# Designing a minibinder for a Meiothermus nucleotidyltransferase domain protein

The target is a nucleotidyltransferase domain protein from Meiothermus.

Target sequence: MATLAGETLESIVALIRERLSPLAIYLFGSQAEGQAQPGSDLDIAVLGSAPYDPWALFVLAQDLVVLQESQPEVDLVDLATAPPALRARVVTQGWRVYCANRLRCDLFEIRVLKEYAYLQEERRPILEDIQRRGRIYG

Starting binder: MSEEEIERRERRKAVAFRAAEIVWRRNRDYFSIDREEFIEQFLEAFDESEDIIEAAADLLEELLNQ

Co-folded model of the target and the binder:
């Protein structure tokens, strides 16, 4: 089966909660967009109160591979350190499969949207000028 | 007010409206007010503070504590 079964998803969420105690867990990419095929990576994003130890994320990602019969590659992203565009993609197109506190999760999503939109606003005159002159700052 | 300032305000109000729509979609089953009333209150809070996060936090705390 190319897509994530509900029982497997529950096991994935449970292991992430045990290891990371996150505020939120998202599926994103092909699994969240209904485009998963055999061999598709499993893209998971997590949010904690602080950035996670990259080694802990790496080890957990490998453990998540073995939970799944097809053993797809698992990409485990820390939203606390992810680039603004990736955070925006996750919150707008991803599936929030776990949320420890509704208020805090909703505020995080709003903050991500604001920050990305305002960043694009700040860059608007710079991008237009670059198209004419090739300058970059800010 | 300059043309750039007017355009920036319009873009930021559009962002606030999209934020309000996301908040409504996440929470409609928990709110006691309808969509139109919620969006009006959210945008009024944004107009007063010009801060989407502050507007969202204040209103969400009120409505979700019910």
């Amino acid at each position: 089966m190319a897509t994530l079964a509900g029982e497997t998803l529950e096991s994935i969420v449970a292991l992430i909660r045990e290891r990371l105690s996150p505020l939120a867990i998202y599926l994103f990419g092909s699994q969240a967009e209904g485009q998963a095929q055999p061999g598709s990576d499993l893209d998971i994003a997590v949010l904690g109160s602080a950035p996670y130890d990259p080694w802990a994320l790496f080890v957990l990602a490998q453990d998540l591979v073995v939970l799944q019969e097809s053993q797809p590659e698992v990409d485990l992203v820390d939203l606390a350190t992810a680039p603004p565009a990736l955070r925006a993609r996750v919150v707008t197109q991803g599936w929030r499969v776990y949320c420890a506190n509704r208020l805090r999760c909703d505020l995080f999503e709003i903050r991500v949207l604001k920050e990305y939109a305002y960043l694009q606003e700040e860059r608007r005159p710079i991008l237009e000028d670059i198209q004419r002159r090739g300058r970059i700052y800010g | 007010m300059s043309e750039e300032e007017i355009e920036r305000r319009e873009r930021r109000k559009a962002v606030a409206f999209r934020a309000a729509e996301i908040v409504w979609r996440r929470n409609r089953d928990y709110f006691s007010i309808d969509r139109e009333e919620f969006i009006e209150q959210f945008l009024e809070a944004f107009d007063e503070s010009e801060d989407i996060i502050e507007a969202a936090a204040d209103l969400l705390e009120e409505l979700l504590n019910q």

All structures and binding outcomes here are computed rather than measured.

## Round 1: I52S+A57W

In the binder's third helix, Ile52 rests against target Ile110 and Lys114, and Ala57 against target Leu107. With I52S+A57W in place, the binder is predicted to underperform the starting sequence, which remains the parent.

No reliable bound structure emerges. Serine may give up hydrophobic contact, tryptophan may crowd the interface, or both.

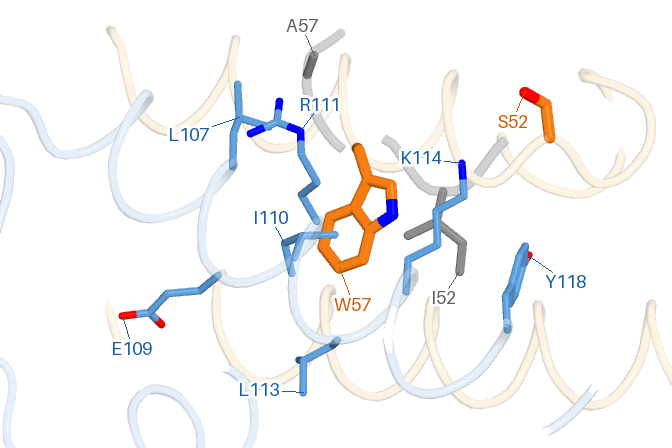
I52S+A57W overlaid on the parent's pose near target Leu107, Ile110 and Lys114, with old side chains gray, new ones orange and target residues blue. Throughout, dashed lines are the polar contacts of just the one model drawn; the discussion ignores those that don't recur across predictions.

## Round 2: I53V

Binder Ile53 touches target Ile110 and Arg111. Given I53V, predicted binding rises, and the replacement is kept.

Valine retains both partners, while binder Arg26 gains a hydrogen bond to the backbone of target Val91. The smaller side chain may let the binder settle more comfortably.

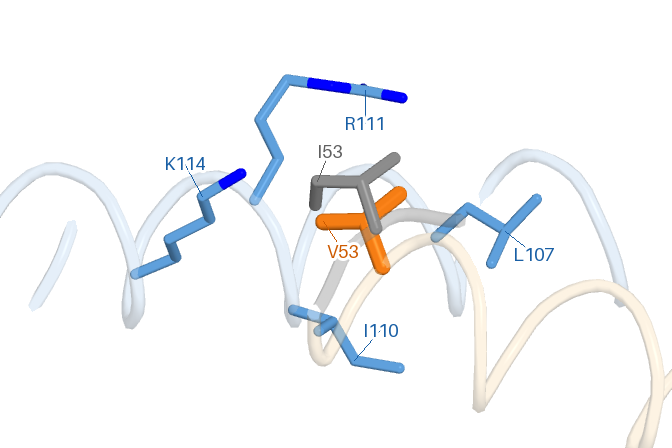
I53V beside target Leu107, Ile110, Arg111 and Lys114.

## Round 3: R18H+R26Y

In the binder's first helix, Arg18 grazes target Thr92 and Leu113. Binder Arg26 forms a salt bridge with target Glu109, lies against the like-charged Arg96, and makes backbone-mediated hydrogen bonds with Val91 and Arg102. The R18H+R26Y variant is dropped: it is predicted to bind far worse.

Its placement is uncertain. Losing Arg26's polar network is a plausible cause, though histidine could also contribute.

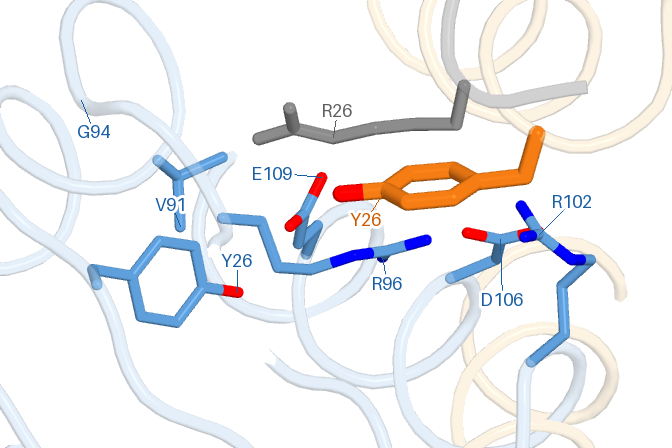
R26Y overlaid on the parent's pose near target Val91, Arg96, Arg102 and Glu109.

## Round 4: R18Q

Binder Arg18, at the edge of target Thr92 and Leu113, now changes alone. Compared with the parent sequence, the binder carrying R18Q shows a gain in predicted affinity and is carried forward.

Glutamine touches the same residues just as lightly, and binder Arg11 loses its salt bridge to target Glu121. The contacts do not explain the gain.

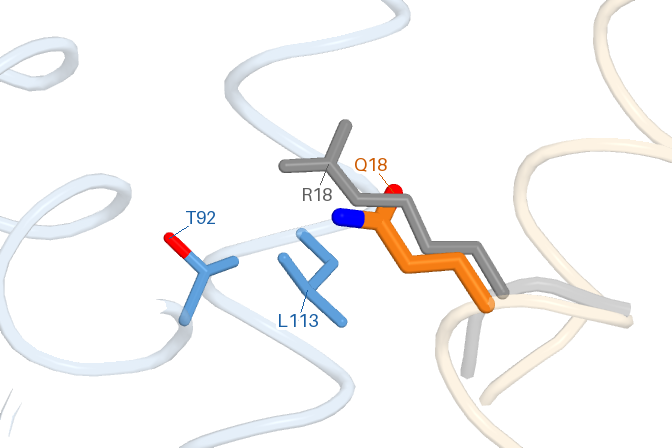
R18Q beside target Thr92 and Leu113.

## Round 5: R8F

Binder Arg8, early in the first helix, only brushes target Glu121. The R8F variant is expected to be a much weaker binder than the parent sequence.

Phenylalanine presses against Glu121, and binder Arg12 loses its salt bridge there. A nonpolar ring probably suits this acidic spot poorly.

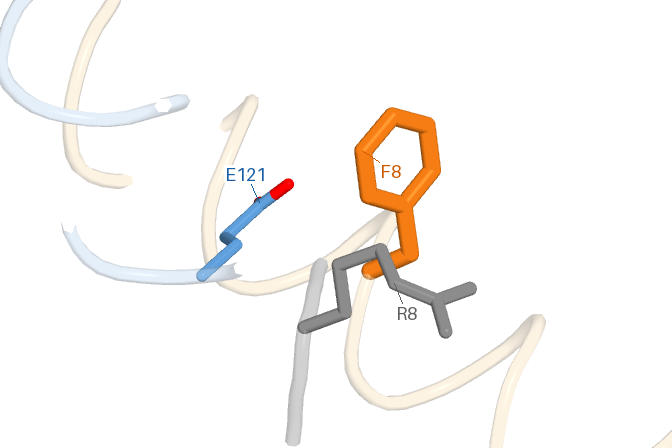
R8F beside target Glu121.

## Round 6: Q18M

Binder Gln18 makes only glancing contact with target Thr92 and Leu113. With Q18M in place, the binder is predicted to fall far short of the parent sequence.

There is no dependable structure to explain why. Glutamine fares better than both arginine and methionine, suggesting a preference for a neutral, polar side chain.

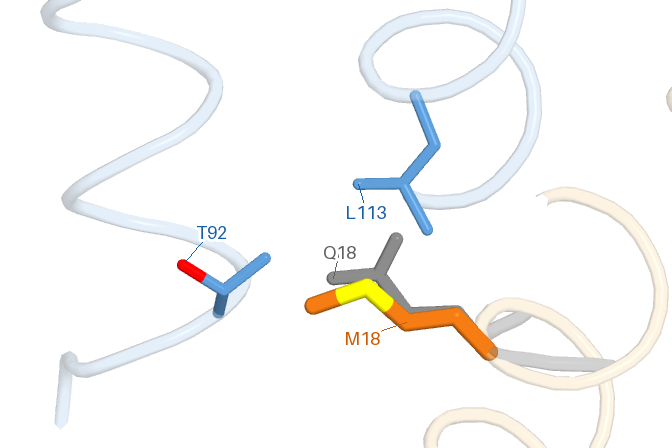
Q18M overlaid on the parent's pose near target Thr92 and Leu113.

## Round 7: I52V

Binder Ile52 leans on target Ile110, having lost its Lys114 contact in round 4. Given I52V, modelled binding drops sharply.

The binder cannot be placed with confidence. Valine is just one carbon smaller, so exact shape may matter here.

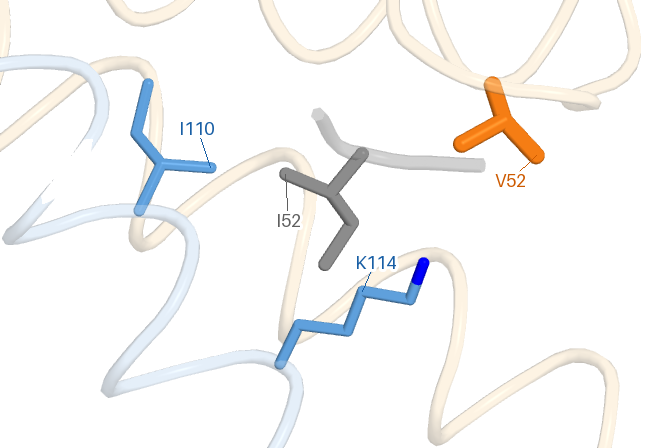
I52V overlaid on the parent's pose near target Ile110 and Lys114.

## Round 8: I52P+L64F

At opposite ends of the binder's third helix, Ile52 meets target Ile110 and Leu64 meets target Arg102 and Leu103. The I52P+L64F variant is a keeper, predicted to bind better.

Pro52 contacts target Lys114, which loses its salt bridge to binder Asp51. Phe64 keeps leucine's partners, and binder Gln18 settles against target Leu113. Proline often suits the start of a helix and may steady this one in a way valine cannot, but this round does not separate the replacements.

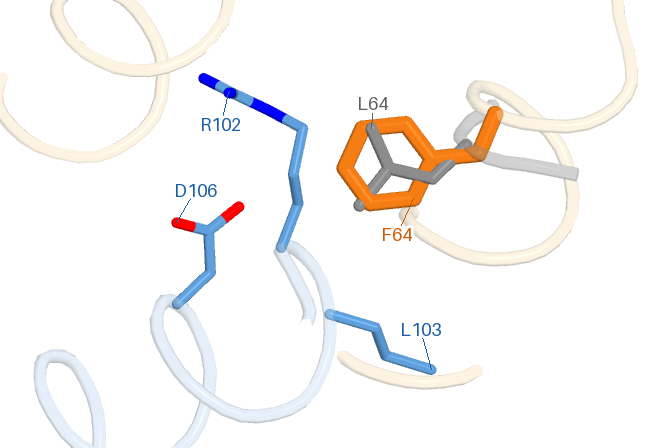
L64F beside target Arg102, Leu103 and Asp106.

## Round 9: A57L+F64W

Binder Ala57 touches target Leu107, while binder Phe64 covers target Arg102 and Leu103. Relative to the parent sequence, the binder carrying A57L+F64W shows a loss of computed affinity.

Leu57 still reaches Leu107, but Trp64 leaves Leu103 and only skims Arg102. Binder Arg26 also loses its bond to target Val91. The combined bulk may shift the binder.

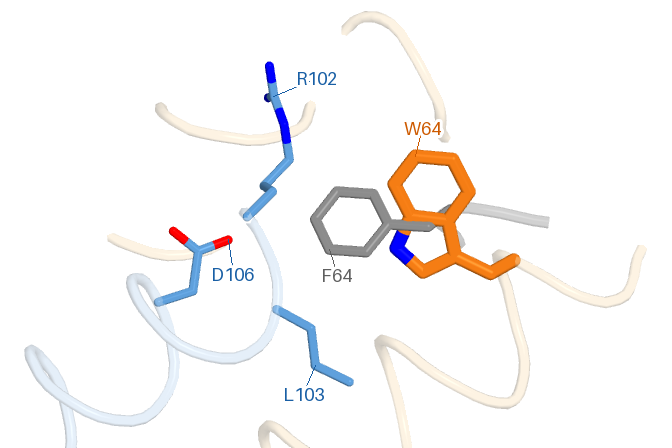
F64W beside target Arg102, Leu103 and Asp106.

## Round 10: I22L+A56G

Binder Ile22 sits against target Thr92 and Leu113, while binder Ala56 hardly reaches target Leu107 and Ile110. The I22L+A56G variant is predicted to be a stronger binder than the parent sequence, and replaces it.

Leu22 contacts target Glu109 and Leu113, and Gly56 remains peripheral. Binder Arg26 and Asn27 lose hydrogen bonds to target Arg102, but binder Arg11, Arg12 and Asn27 gain packing. The first helix may fit more snugly, through either replacement or both.

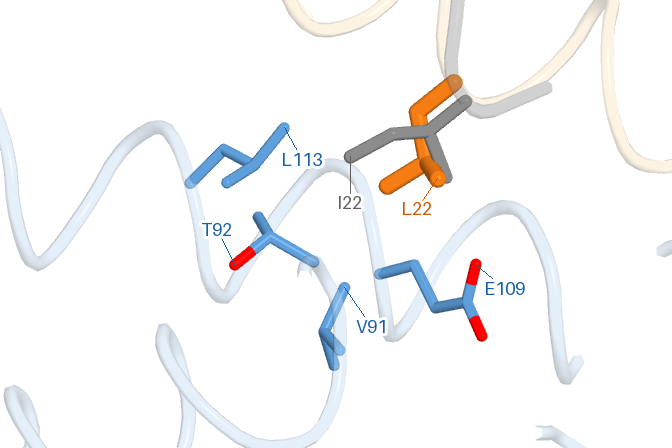
I22L beside target Val91, Thr92, Glu109 and Leu113.

## Round 11: F64L

Binder Phe64, lying over target Arg102 and Leu103, reverts to leucine. With F64L in place, the binder roughly matches the parent sequence in predicted binding, so Phe64 stays.

Leucine covers the same residues. The ring appears dispensable, which points to Pro52 as the likelier source of round 8's gain.

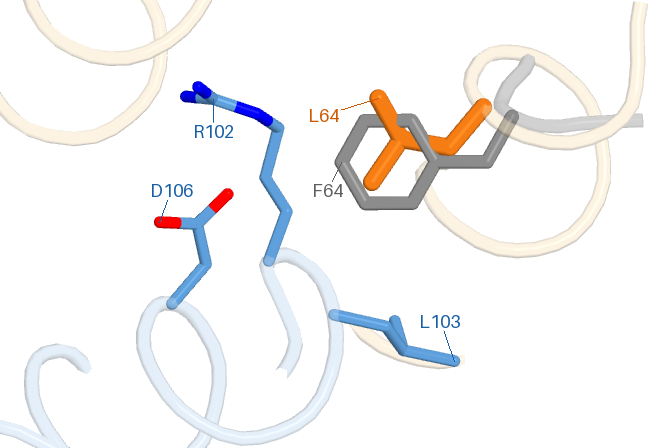
F64L beside target Arg102, Leu103 and Asp106.

## Round 12: N27I

Binder Asn27, in the first helix, touches target Arg102 and hydrogen-bonds to target Asp106. Given N27I, predicted binding drops steeply.

No trustworthy complex results. Isoleucine's side chain cannot form hydrogen bonds, so it probably leaves the aspartate facing a greasy surface.

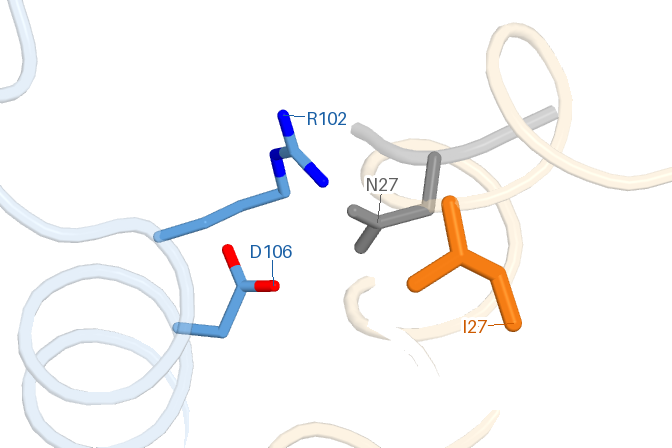
N27I overlaid on the parent's pose near target Arg102 and Asp106.

## Round 13: A57V

Binder Ala57, against target Leu107, changes alone this time. The A57V variant brings no clear predicted gain or loss, and alanine stays.

Valine touches the same leucine, suggesting that a little extra bulk fits but adds nothing.

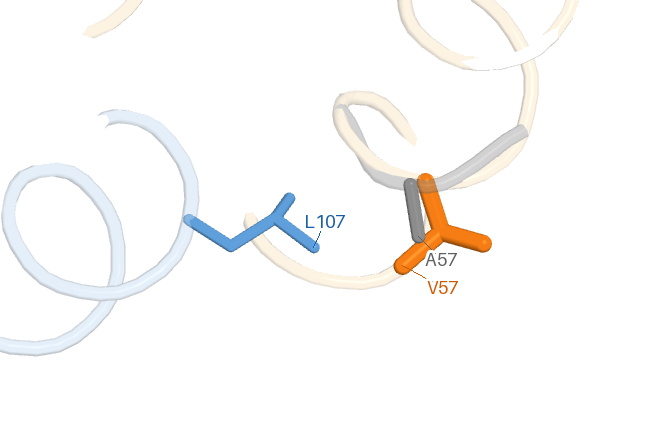
A57V beside target Leu107.

## Round 14: R26S+L60Y

Binder Arg26 engages target Val91, Arg96 and Glu109, while binder Leu60 rests on target Leu103. Compared with the parent sequence, the binder carrying R26S+L60Y shows a loss of predicted affinity.

Ser26 hydrogen-bonds to Arg96 but abandons Val91 and Glu109. Tyr60 keeps Leu103 and adds a hydrogen bond to target Asp106. These new bonds may not repay the lost salt bridge, though neither replacement is tested alone.

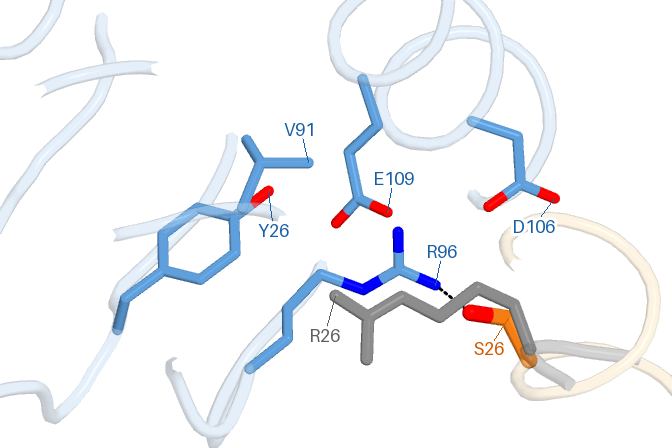
R26S beside target Val91, Arg96 and Glu109.

## Round 15: E50T

Binder Glu50, in a loop, scarcely contacts target Tyr118. The E50T variant is essentially no different from the parent sequence in modelled binding, and is not adopted.

Threonine's contact is equally faint, so this position probably contributes little.

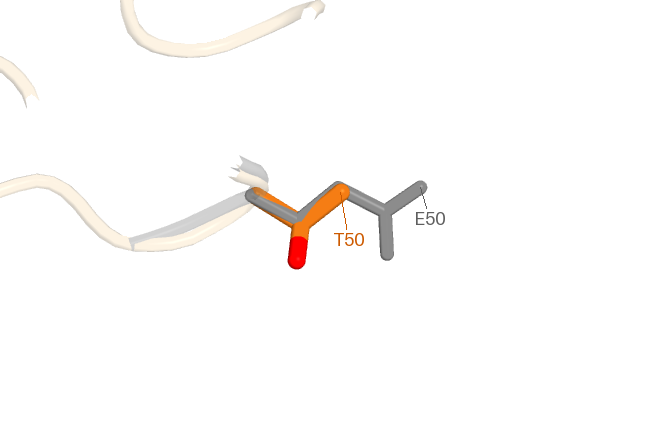
E50T, with no target residue close enough to draw.

## Round 16: V23A

Binder Val23, in the first helix, meets target Ile110. With V23A in place, the binder is predicted to roughly match the parent sequence, which is retained.

Alanine makes no consistent target contact. Other binder residues around Ile110 may provide enough coverage.

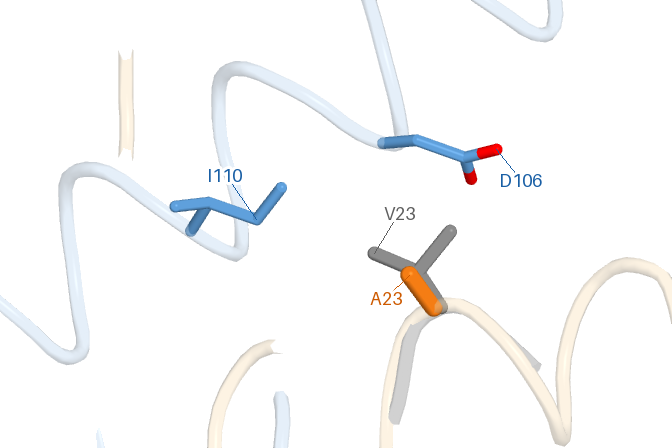
V23A beside target Asp106 and Ile110.

## What this target wants from a binder

The best design carries R18Q+I22L+I52P+I53V+A56G+L64F. It is predicted to bind far better than the starting sequence, with a confidently modelled interface.

Final binder: MSEEEIERRERRKAVAFQAAELVWRRNRDYFSIDREEFIEQFLEAFDESEDPVEAGADLLEELFNQ

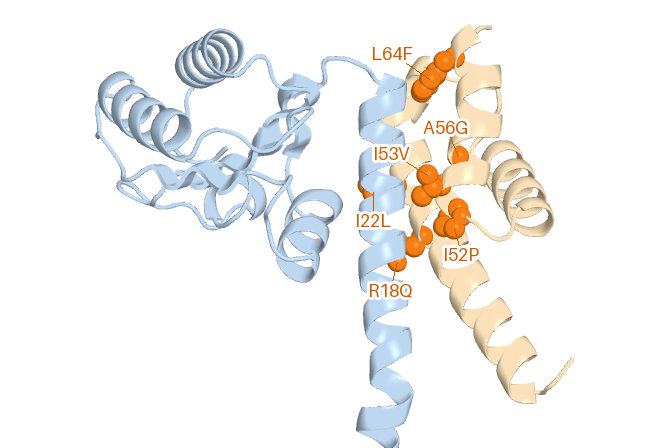
The final complex, with the target pale blue, the binder pale orange and side chains that differ from the start as orange spheres.

The predictions favor hydrophobic coverage of target Leu103, Leu107, Ile110 and Leu113, mainly from the binder's first and third helices. That means valine at binder position 53, alanine or valine at 57, and leucine or phenylalanine at 64, with Leu60 between them. Binder Pro52, Leu22 and Gly56 belong to the favored design, although each arrives in a paired replacement.

Around this patch, the predictions favor polar partners for the target's acids: binder Arg26 for Glu109, Asn27 for Asp106, and Arg11 and Arg12 for Glu121. Glutamine is the preferred residue of those tried at binder position 18.

They disfavor the nonpolar replacements tried at binder positions 8, 18 and 27, and valine at 52. Removing Arg26, or placing bulky side chains at 57 or tryptophan at 64, also looks risky, though that evidence comes only from pairs.